Engineer: The binder covers a patch of strands and loops on a putative cupin superfamily protein from Roseibium.

The target sequence is: MTKSPILNIEEVLAQPDMCDENPERGKFQARFGFIGRALGTQQIGVNVTIVPPGKAAWPRHFHYINDEMFIILSGSGTLHYGEEDYPFKPMDVIHIEAGTGIPFQIHNTSETELRYLALSTLDPADVFVYPDSNKIGIMAKAAPFRDLAGDDGLPAFRKWVTTDMSIGYWEGEPDV

The starting antibody Fv is: VH: EVQLVESGGGLVQPGGSLRLSCAASGYTFSTYLMHWVRQAPGKGLEWVGYNYISWGSSNYNEKFKGRFTISSDKSKNTAYLQMNSLRAEDTAVYYCSRDAGAFALLYWGQGTLVTVSS VL: DIQMTQSPSSLSASVGDRVTITCRASQAISDYLAWYQQKPGKAPKLLIYSASTLQTGVPSRFSGSGSGTDFTLTISSLQPEDFATYYCQESYRLPLTFGQGTKVEIK

Here is the predicted structure of the unmutated complex.
Amino acid sequence: MTKSPILNIEEVLAQPDMCDENPERGKFQARFGFIGRALGTQQIGVNVTIVPPGKAAWPRHFHYINDEMFIILSGSGTLHYGEEDYPFKPMDVIHIEAGTGIPFQIHNTSETELRYLALSTLDPADVFVYPDSNKIGIMAKAAPFRDLAGDDGLPAFRKWVTTDMSIGYWEGEPDV
Amino acid sequence: EVQLVESGGGLVQPGGSLRLSCAASGYTFSTYLMHWVRQAPGKGLEWVGYNYISWGSSNYNEKFKGRFTISSDKSKNTAYLQMNSLRAEDTAVYYCSRDAGAFALLYWGQGTLVTVSS
Amino acid sequence: DIQMTQSPSSLSASVGDRVTITCRASQAISDYLAWYQQKPGKAPKLLIYSASTLQTGVPSRFSGSGSGTDFTLTISSLQPEDFATYYCQESYRLPLTFGQGTKVEIK
């Protein structure tokens, strides 16, 4: 069966198997609709993200490789971007350029539900830095919400490590 | 109903210090930004800064940075403005105001007067 | 910092009059502009945000318009409770800045 090139976001949100959620964890809570997965996109990741008042979907972070873009559909809030804070409201577009080292976070600082499209490039190799928790995310053949690997025998890789984890290049090598 | 009540204003000599409080009720205190805005007698409104209560950080108008400190205590549902090295030009009514999103100041307290005079 | 310039500084009007107040930003701020009403001895009250969106509970005689650098608050038929000072505020960048105010007085 050929997939339609057209998808309504509300239809995605109405289908539990196209959605997931981060249940409340202190400052964090969100629900997701996986638009890019539902359309079978190969180079562009797309989800709709829904954030309750006072929450954020993700910790403050930056990417080395994949660019991100956010389109505010409804609600308002604050973008934390490096040392700066910016307001946002519906129809605003936010671009987070990869490789800058500038961490960001989208925070619902309003009284109403925040809803935005989250777009990204789908480069299968990436490094994420989370300065508030001193950790690094490493991915190969992977994106946050899906594997990008085929049946080539080498599986997708995702690992979260502490920023201060370091060993010498030769450490553990035999006969050195 | 949302209520914000400032307290701690009064007469202080130049060079003195004063801590203002903003007691909040009627909503989940930690969810929103809390701003401080002042108004000198017969003058307009001037933004002082805000506190990100849930995140534990603050932002300041550069004019006040180093002399004023904005903080909060989640357990008491109270925001604070610590003012040090006060000058005559700091004489004003000080308001706390809750952000409703995108730096729109929706709820305001009644204000507390600070007078800096010899 | 963004400078907000209001005009006029004051005006006299009668009940029923149409009143227009303008606010100019020193740089483009899209539609990130709020309007406040303040009565003597009271805190400011939010009337309008995002240049033209009426805050819940604010009478429909208040309206806002503009984008970029030039903004207008209009009161279509002035009521006795509307005699107050009005402030614009840019919400585009920190530090947040206010216009100097416009006092609306009874004629």
């Amino acid at each position: 069966m050929t997939k339609s090139p057209i998808l309504n976001i509300e239809e995605v949100l109405a289908q539990p198997d196209m959605c997931d959620e981060n249940p409340e964890r202190g400052k964090f809570q969100a629900r997701f609709g996986f638009i890019g997965r539902a359309l079978g996109t190969q180079q562009i990741g797309v989800n709709v993200t829904i954030v309750p008042p006072g929450k954020a979907a993700w910790p403050r972070h930056f990417h080395y490789i994949n660019d991100e873009m956010f389109i505010i559909l409804s609600g308002s809030g604050t973008l934390h971007y490096g040392e700066e804070d910016y307001p946002f409201k519906p129809m605003d577009v936010i671009h987070i350029e990869a490789g800058t080292g500038i961490p960001f976070q989208i925070h619902n600082t309003s009284e109403t539900e925040l809803r935005y499209l989250a777009l990204s490039t789908l480069d299968p190799a990436d490094v994420f830095v989370y300065p508030d928790s001193n950790k690094i995310g490493i991915m190969a053949k992977a994106a946050p919400f899906r594997d990008l690997a085929g049946d080539d025998g080498l599986p997708a890789f995702r690992k979260w490590v502490t920023t201060d984890m370091s060993i010498g290049y030769w450490e553990g090598e035999p006969d050195v | 109903e949302v209520q914000l009540v400032e307290s701690g204003g009064g007469l202080v000599q130049p060079g003195g210090s004063l801590r203002l409080s903003c007691a909040a009720s009627g909503y989940t205190f930690s969810t929103y930004l809390m701003h401080w805005v002042r108004q000198a007698p017969g003058k307009g409104l001037e933004w002082v800064g805000y506190n990100y209560i849930s995140w534990g950080s603050s932002n300041y108008n550069e004019k006040f940075k180093g002399r004023f400190t904005i903080s909060s205590d989640k357990s008491k549902n109270t925001a604070y403005l610590q003012m040090n090295s006060l000058r005559a030009e700091d004489t004003a009514v000080y308001y706390c105001s809750r952000d409703a999103g995108a730096f729109a100041l929706l709820y305001w307290g009644q204000g507390t007067l600070v007078t800096v005079s010899s | 910092d963004i400078q907000m310039t209001q005009s006029p500084s004051s005006l006299s009007a009668s009940v029923g009059d149409r009143v227009t107040i303008t606010c100019r930003a020193s740089q483009a701020i899209s539609d990130y502009l709020a309007w406040y009403q303040q009565k003597p001895g009271k805190a400011p009250k939010l009337l309008i945000y995002s240049a033209s969106t009426l805050q819940t509970g604010v009478p429909s005689r208040f309206s806002g318009s503009g984008s970029g650098t030039d903004f207008t608050l209009t009161i279509s038929s002035l009521q006795p409770e509307d005699f107050a000072t009005y402030y614009c505020q840019e919400s585009y960048r920190l530090p947040l800045t206010f216009g100097q105010g416009t006092k609306v007085e009874i004629k």

Analyst: All structures and binding effects here are computed, not measured. Numbering runs sequentially along each chain. Binder residues are marked heavy or light, and the others belong to the target.

Engineer: What happens with heavy T31K, D99R and A102L plus light D31T?

Analyst: They are predicted to impair binding severely, and no reliable pose emerges. Light D31T removes a salt bridge to target K89, and heavy A102L adds bulk beside target P87 and F88, but no single cause is isolated.

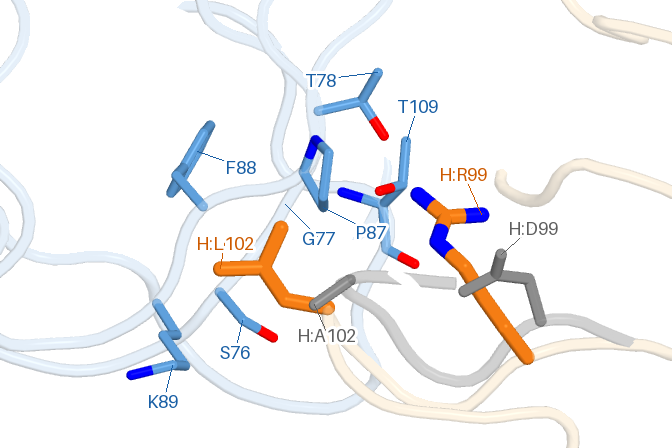
Heavy A102L and D99R overlaid on the earlier pose near target P87, F88 and T109, with old side chains gray, new ones orange and target residues blue. In every panel, a dashed line is a polar contact in that particular model; the discussion ignores those that don't recur across predictions.

Engineer: And heavy Y32F with light S91N?

Analyst: Predicted binding is essentially unchanged. Heavy F32 lies against target S110 and E111 as the tyrosine does, suggesting the ring suffices. Light 91 still only grazes target P87.

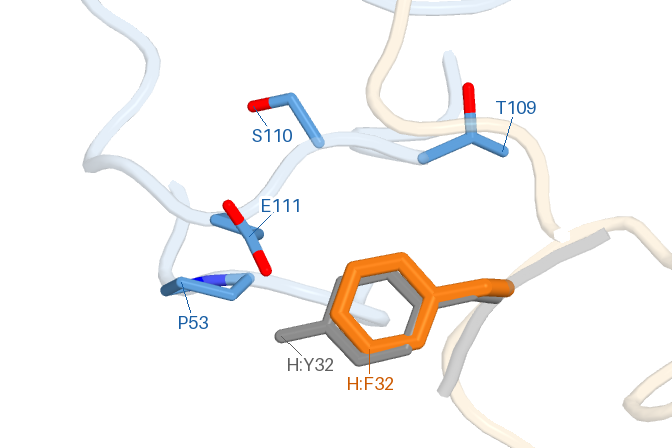
Heavy Y32F near target S110 and E111.

Engineer: What about heavy Y52K and A100V with light Y32Q and L94F?

Analyst: This variant is predicted to impair binding greatly and has no dependable pose. It gives up two tyrosines that combine packing with hydrogen bonding: heavy Y52 at target H80 and D85, and light Y32 at target P87, K89 and D92. Either loss could matter.

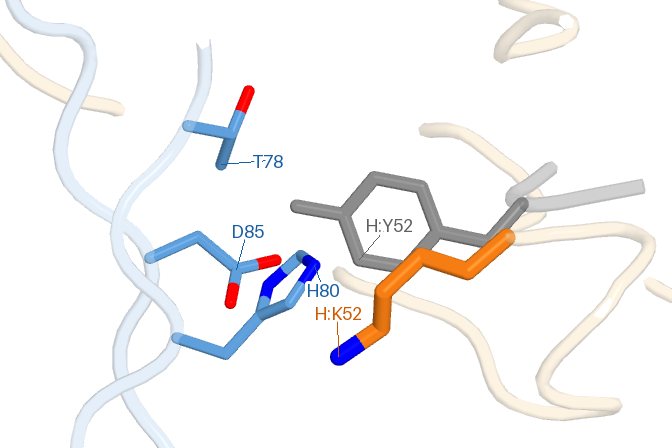
Heavy Y52K near target H80 and D85.

Engineer: How do heavy F103W and Y107F fare?

Analyst: They are predicted to impair binding. The tryptophan extends from target P87 to D85 and Y86 and hydrogen-bonds to T78, while heavy F107 meets target E111. However, heavy Y32 loses its packing and heavy W55 its bond to target H107, so the larger ring may unsettle the fit.

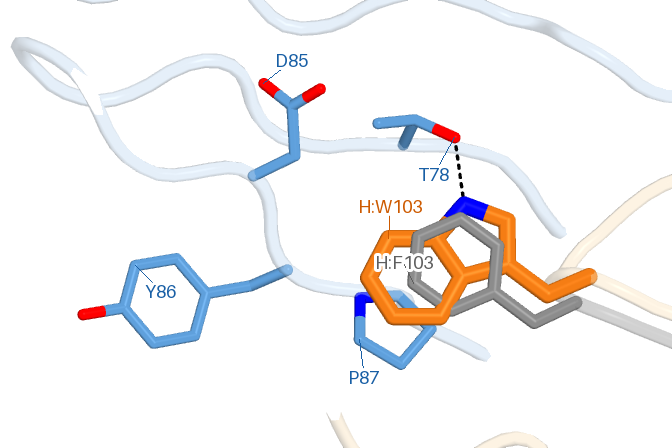
Heavy F103W near target T78, D85, Y86 and P87.

Engineer: Heavy L33A with Y52R?

Analyst: The pair is predicted to impair binding sharply, leaving the pose uncertain. Alanine shortens the side chain resting on target T109, and arginine replaces the ring against target H80 and D85. Lost packing is a plausible cause.

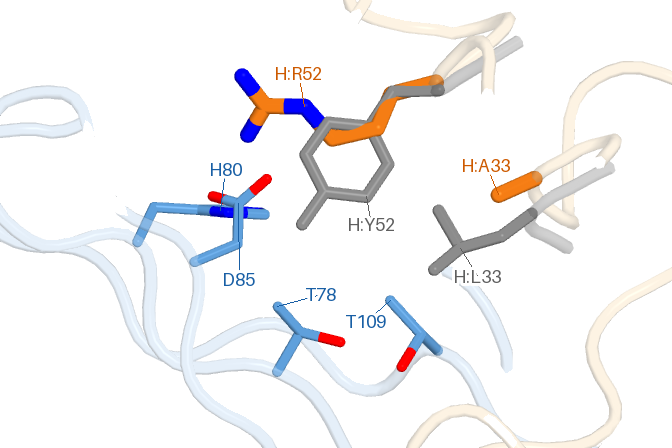
Heavy Y52R and L33A near target H80, D85 and T109.

Engineer: What does heavy A100D do alone?

Analyst: It is predicted to impair binding badly, with no trustworthy pose. The alanine skims target T109, S110 and E111, so an acid here may be repelled by that glutamate.

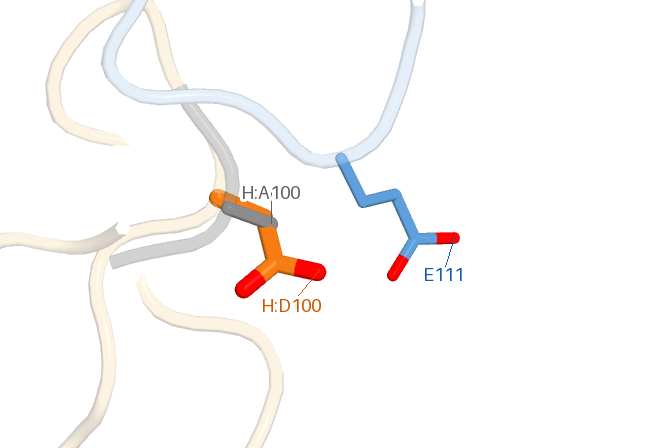
Heavy A100D near target E111.

Engineer: And heavy T31D with L33P?

Analyst: These are predicted to improve binding, giving a new best design so far. Heavy D31 keeps the contact with target G54, adding a salt bridge to K55 and a backbone hydrogen bond to H107. Heavy P33 still rests on target T109, and heavy Y32 shifts toward target G54 and T109. Either replacement could be responsible.

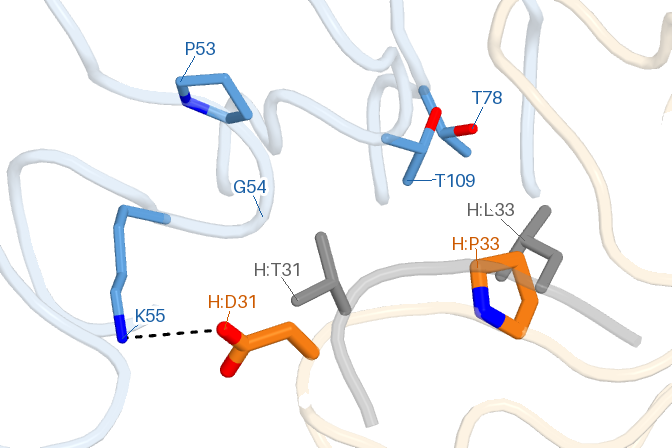
Heavy T31D and L33P near target G54, K55 and T109.

Engineer: From there, what about heavy Y52R, S54N and F103Y with light Y32F?

Analyst: The set is predicted to impair binding drastically, and its placement is unresolved. Heavy Y52's ring, now against target H80, H107 and T109, disappears, as does light Y32's hydrogen bond to target D92. Contacts at target K27 and P87 may also suffer.

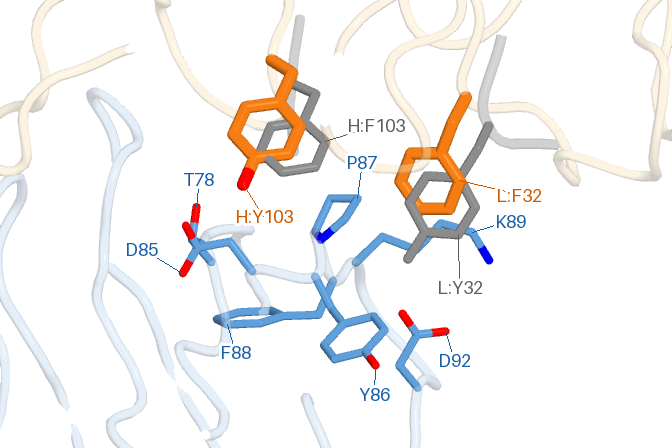
Light Y32F and heavy F103Y near target D85, P87, K89 and D92.

Engineer: What about heavy D99E?

Analyst: This replacement is predicted to improve binding and joins the best design so far. Aspartate hardly reaches target T109, whereas glutamate, one carbon longer, packs against it and forms a hydrogen bond. Reach seems to be the advantage, although heavy P33 loses its contact there.

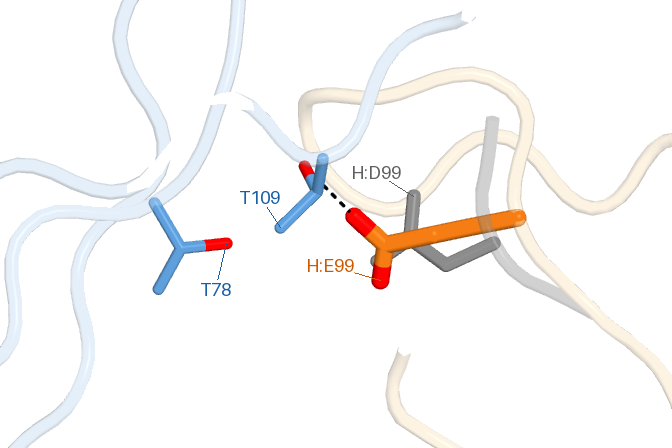
Heavy D99E near target T78 and T109.

Engineer: And heavy A100D on this background?

Analyst: It is predicted to impair binding substantially. The aspartate only brushes target S76 and S110, and heavy Y32 loses a hydrogen bond to target G54's backbone. The added charge probably lacks compensation near target E111.

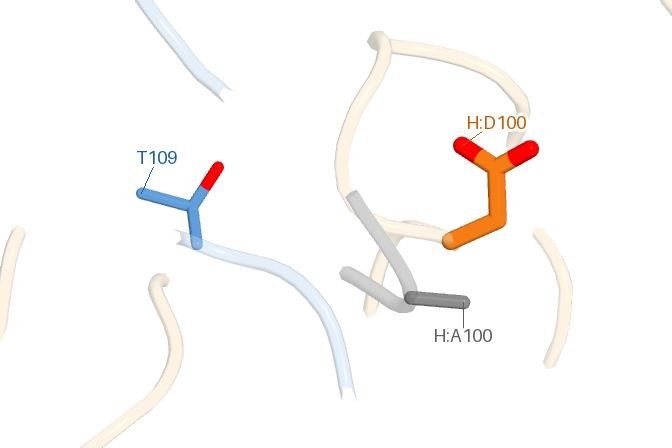
Heavy A100D near target T109.

Engineer: What about heavy Y32F, I53P, A100D and L106K together?

Analyst: The combination is predicted to improve binding and becomes the best design so far. Heavy K106 forms a salt bridge with target E111, where leucine scarcely made contact. Heavy D100 hydrogen-bonds to E111's backbone despite their like charges, so the lysine may make the acid tolerable, though no variant isolates this. Heavy F32 trades hydrogen bonds for wider packing on target P53, G54, T109 and S110. Heavy P53 makes no lasting contact.

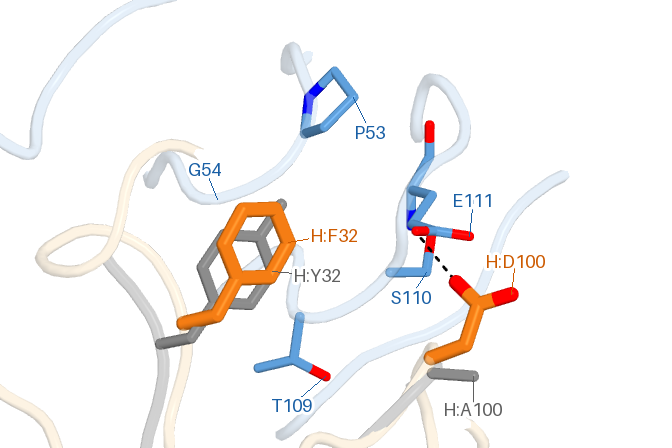
Heavy Y32F and A100D near target P53, G54, T109, S110 and E111.

Engineer: How about heavy G101L and Y107F?

Analyst: They are predicted to impair binding markedly, with no convincing pose. Heavy G101 forms a backbone-to-backbone hydrogen bond with target T109, a close approach that leucine may obstruct. Phenylalanine also lacks the hydroxyl that heavy Y107 offers target E111.

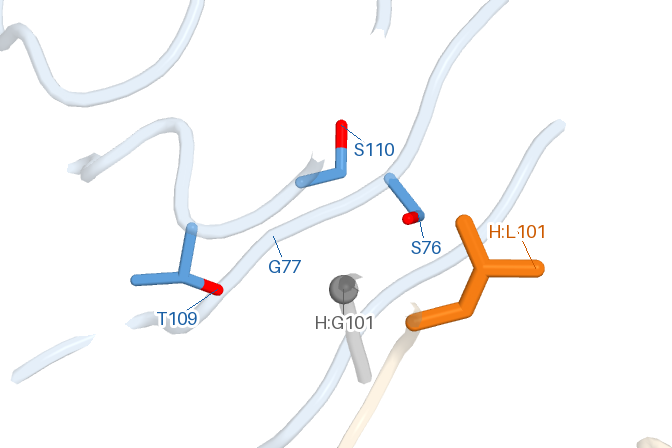
Heavy G101L near target S76, G77 and T109.

Engineer: And heavy S54F, D100A, G101P and A102F?

Analyst: This variant is predicted to impair binding severely and yields no credible pose. Proline has no backbone NH to donate near target T109, and alanine cannot make heavy D100's side-chain hydrogen bond. The phenylalanines may crowd target K27 and P87.

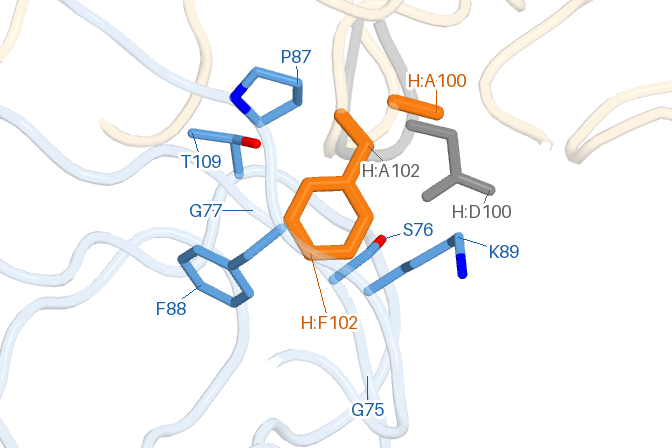
Heavy A102F and D100A overlaid on the earlier pose near target S76, P87, F88 and T109.

Engineer: What does light Y32Q do by itself?

Analyst: That one replacement is predicted to impair binding greatly. Tyrosine lies against target P87 and K89, hydrogen-bonding to both backbones and to D92. Glutamine keeps only the K89 packing, so polarity apparently cannot substitute for the ring and its hydroxyl.

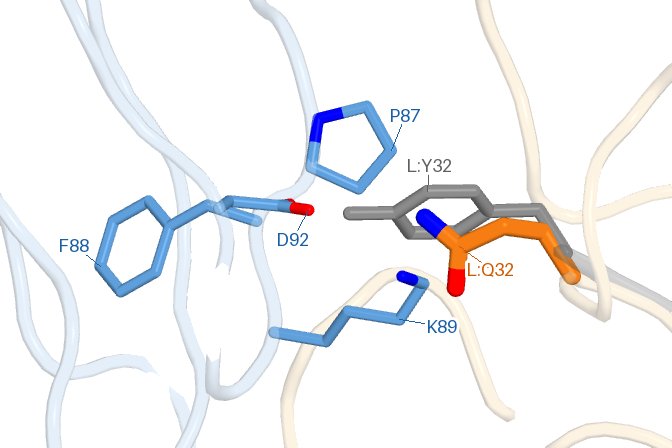
Light Y32Q near target P87, K89 and D92.

Engineer: Heavy F32Y, E99Q and D100A with light Y92E?

Analyst: Together they are predicted to impair binding sharply. Heavy Q99 bonds to target T78 instead of T109, and heavy A100 loses the bond to target E111. Heavy Y32 regains backbone hydrogen bonds but packs less widely, while light 92 stays peripheral. Weaker anchoring at target T109 and E111 may explain the decline.

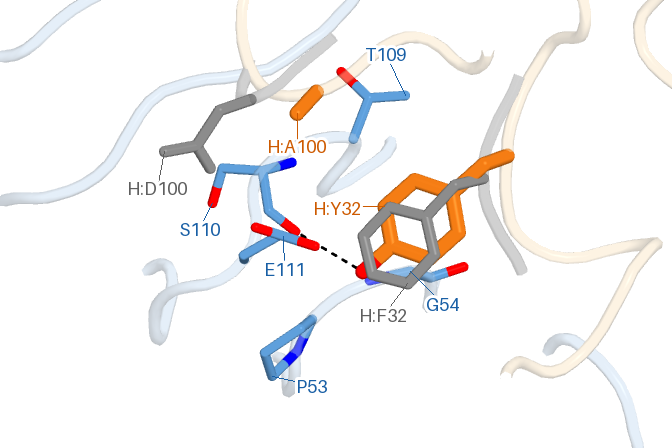
Heavy F32Y and D100A near target G54, T109, S110 and E111.

Engineer: What about heavy W55L and G101N?

Analyst: These are predicted to impair binding considerably. Tryptophan's broad ring covers target K27, Q105 and H107, whereas leucine meets only H80. Asparagine exchanges the backbone bond with target T109 for a hydrogen bond to S76. Both losses could contribute.

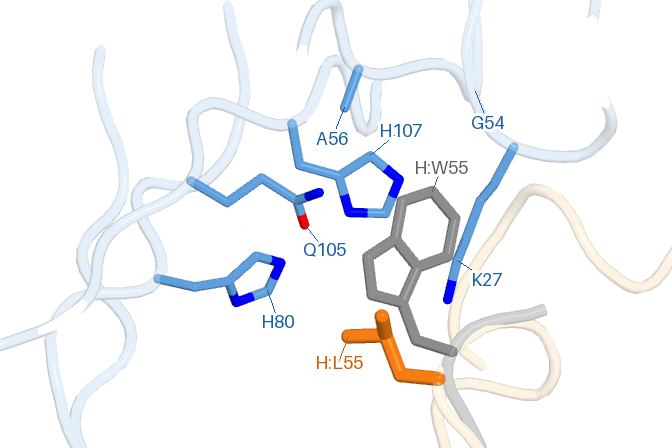
Heavy W55L near target K27, H80, Q105 and H107.

Engineer: And heavy D31H with A104T?

Analyst: The pair is predicted to improve binding and is kept. Histidine gives up the salt bridge to target K55 but hydrogen-bonds to P53's backbone and stays against G54. Heavy 104 has no persistent contact before or after, so the contacts do not clearly explain the gain.

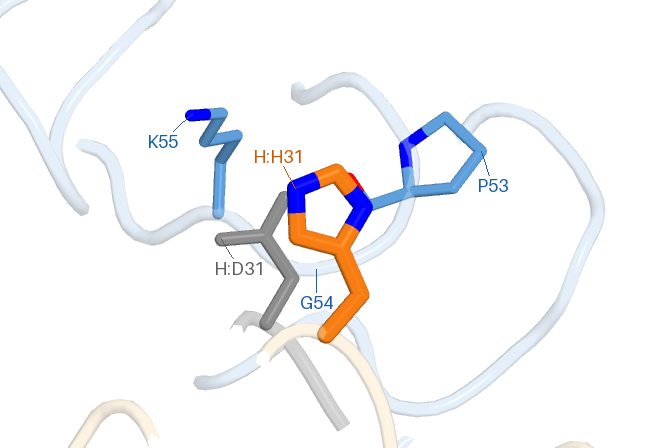
Heavy D31H near target P53, G54 and K55.

Engineer: Which design comes out best overall?

Analyst: That one, which is predicted to improve binding greatly over the start and has a confidently modelled interface. It carries heavy T31H, Y32F, L33P, I53P, D99E, A100D, A104T and L106K, with the light chain unchanged.

Its sequence is: VH: EVQLVESGGGLVQPGGSLRLSCAASGYTFSHFPMHWVRQAPGKGLEWVGYNYPSWGSSNYNEKFKGRFTISSDKSKNTAYLQMNSLRAEDTAVYYCSREDGAFTLKYWGQGTLVTVSS VL: DIQMTQSPSSLSASVGDRVTITCRASQAISDYLAWYQQKPGKAPKLLIYSASTLQTGVPSRFSGSGSGTDFTLTISSLQPEDFATYYCQESYRLPLTFGQGTKVEIK

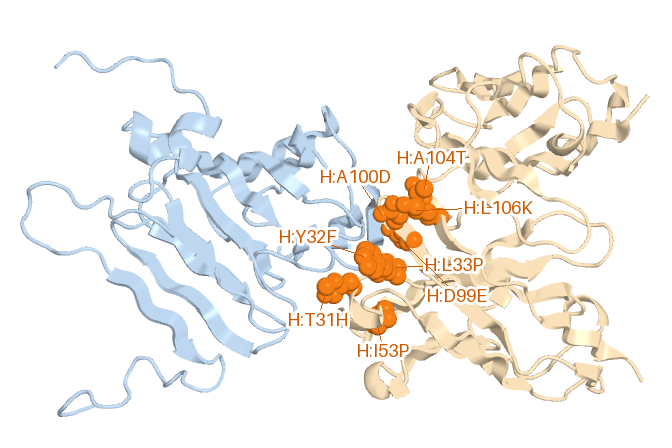
The whole final complex, with the target pale blue, the binder pale orange and side chains that differ from the start as orange spheres.

Engineer: So what does this target want from a binder?

Analyst: The predictions favor a close fit around target T109 to E111: a ring at heavy 32, glutamate at heavy 99, glycine at heavy 101, and heavy R98, K106 and Y107 engaging E111. Heavy 31 suits a polar side chain beside target G54.

Aromatics carry much of the remaining modelled interface, most clearly light Y32 at target P87, K89 and D92. Heavy Y52 and W55 lie against target H107, and heavy F103 against P87. Heavy Y50 and N59 hydrogen-bond to target D85, while light D31 pairs with K89.

The predictions disfavor glutamine at light 32 and aspartate added alone at heavy 100. Positive charge at heavy 52, leucine at heavy 55 and enlargement of heavy 101 to 103 also look best avoided, though that evidence comes only from combined replacements.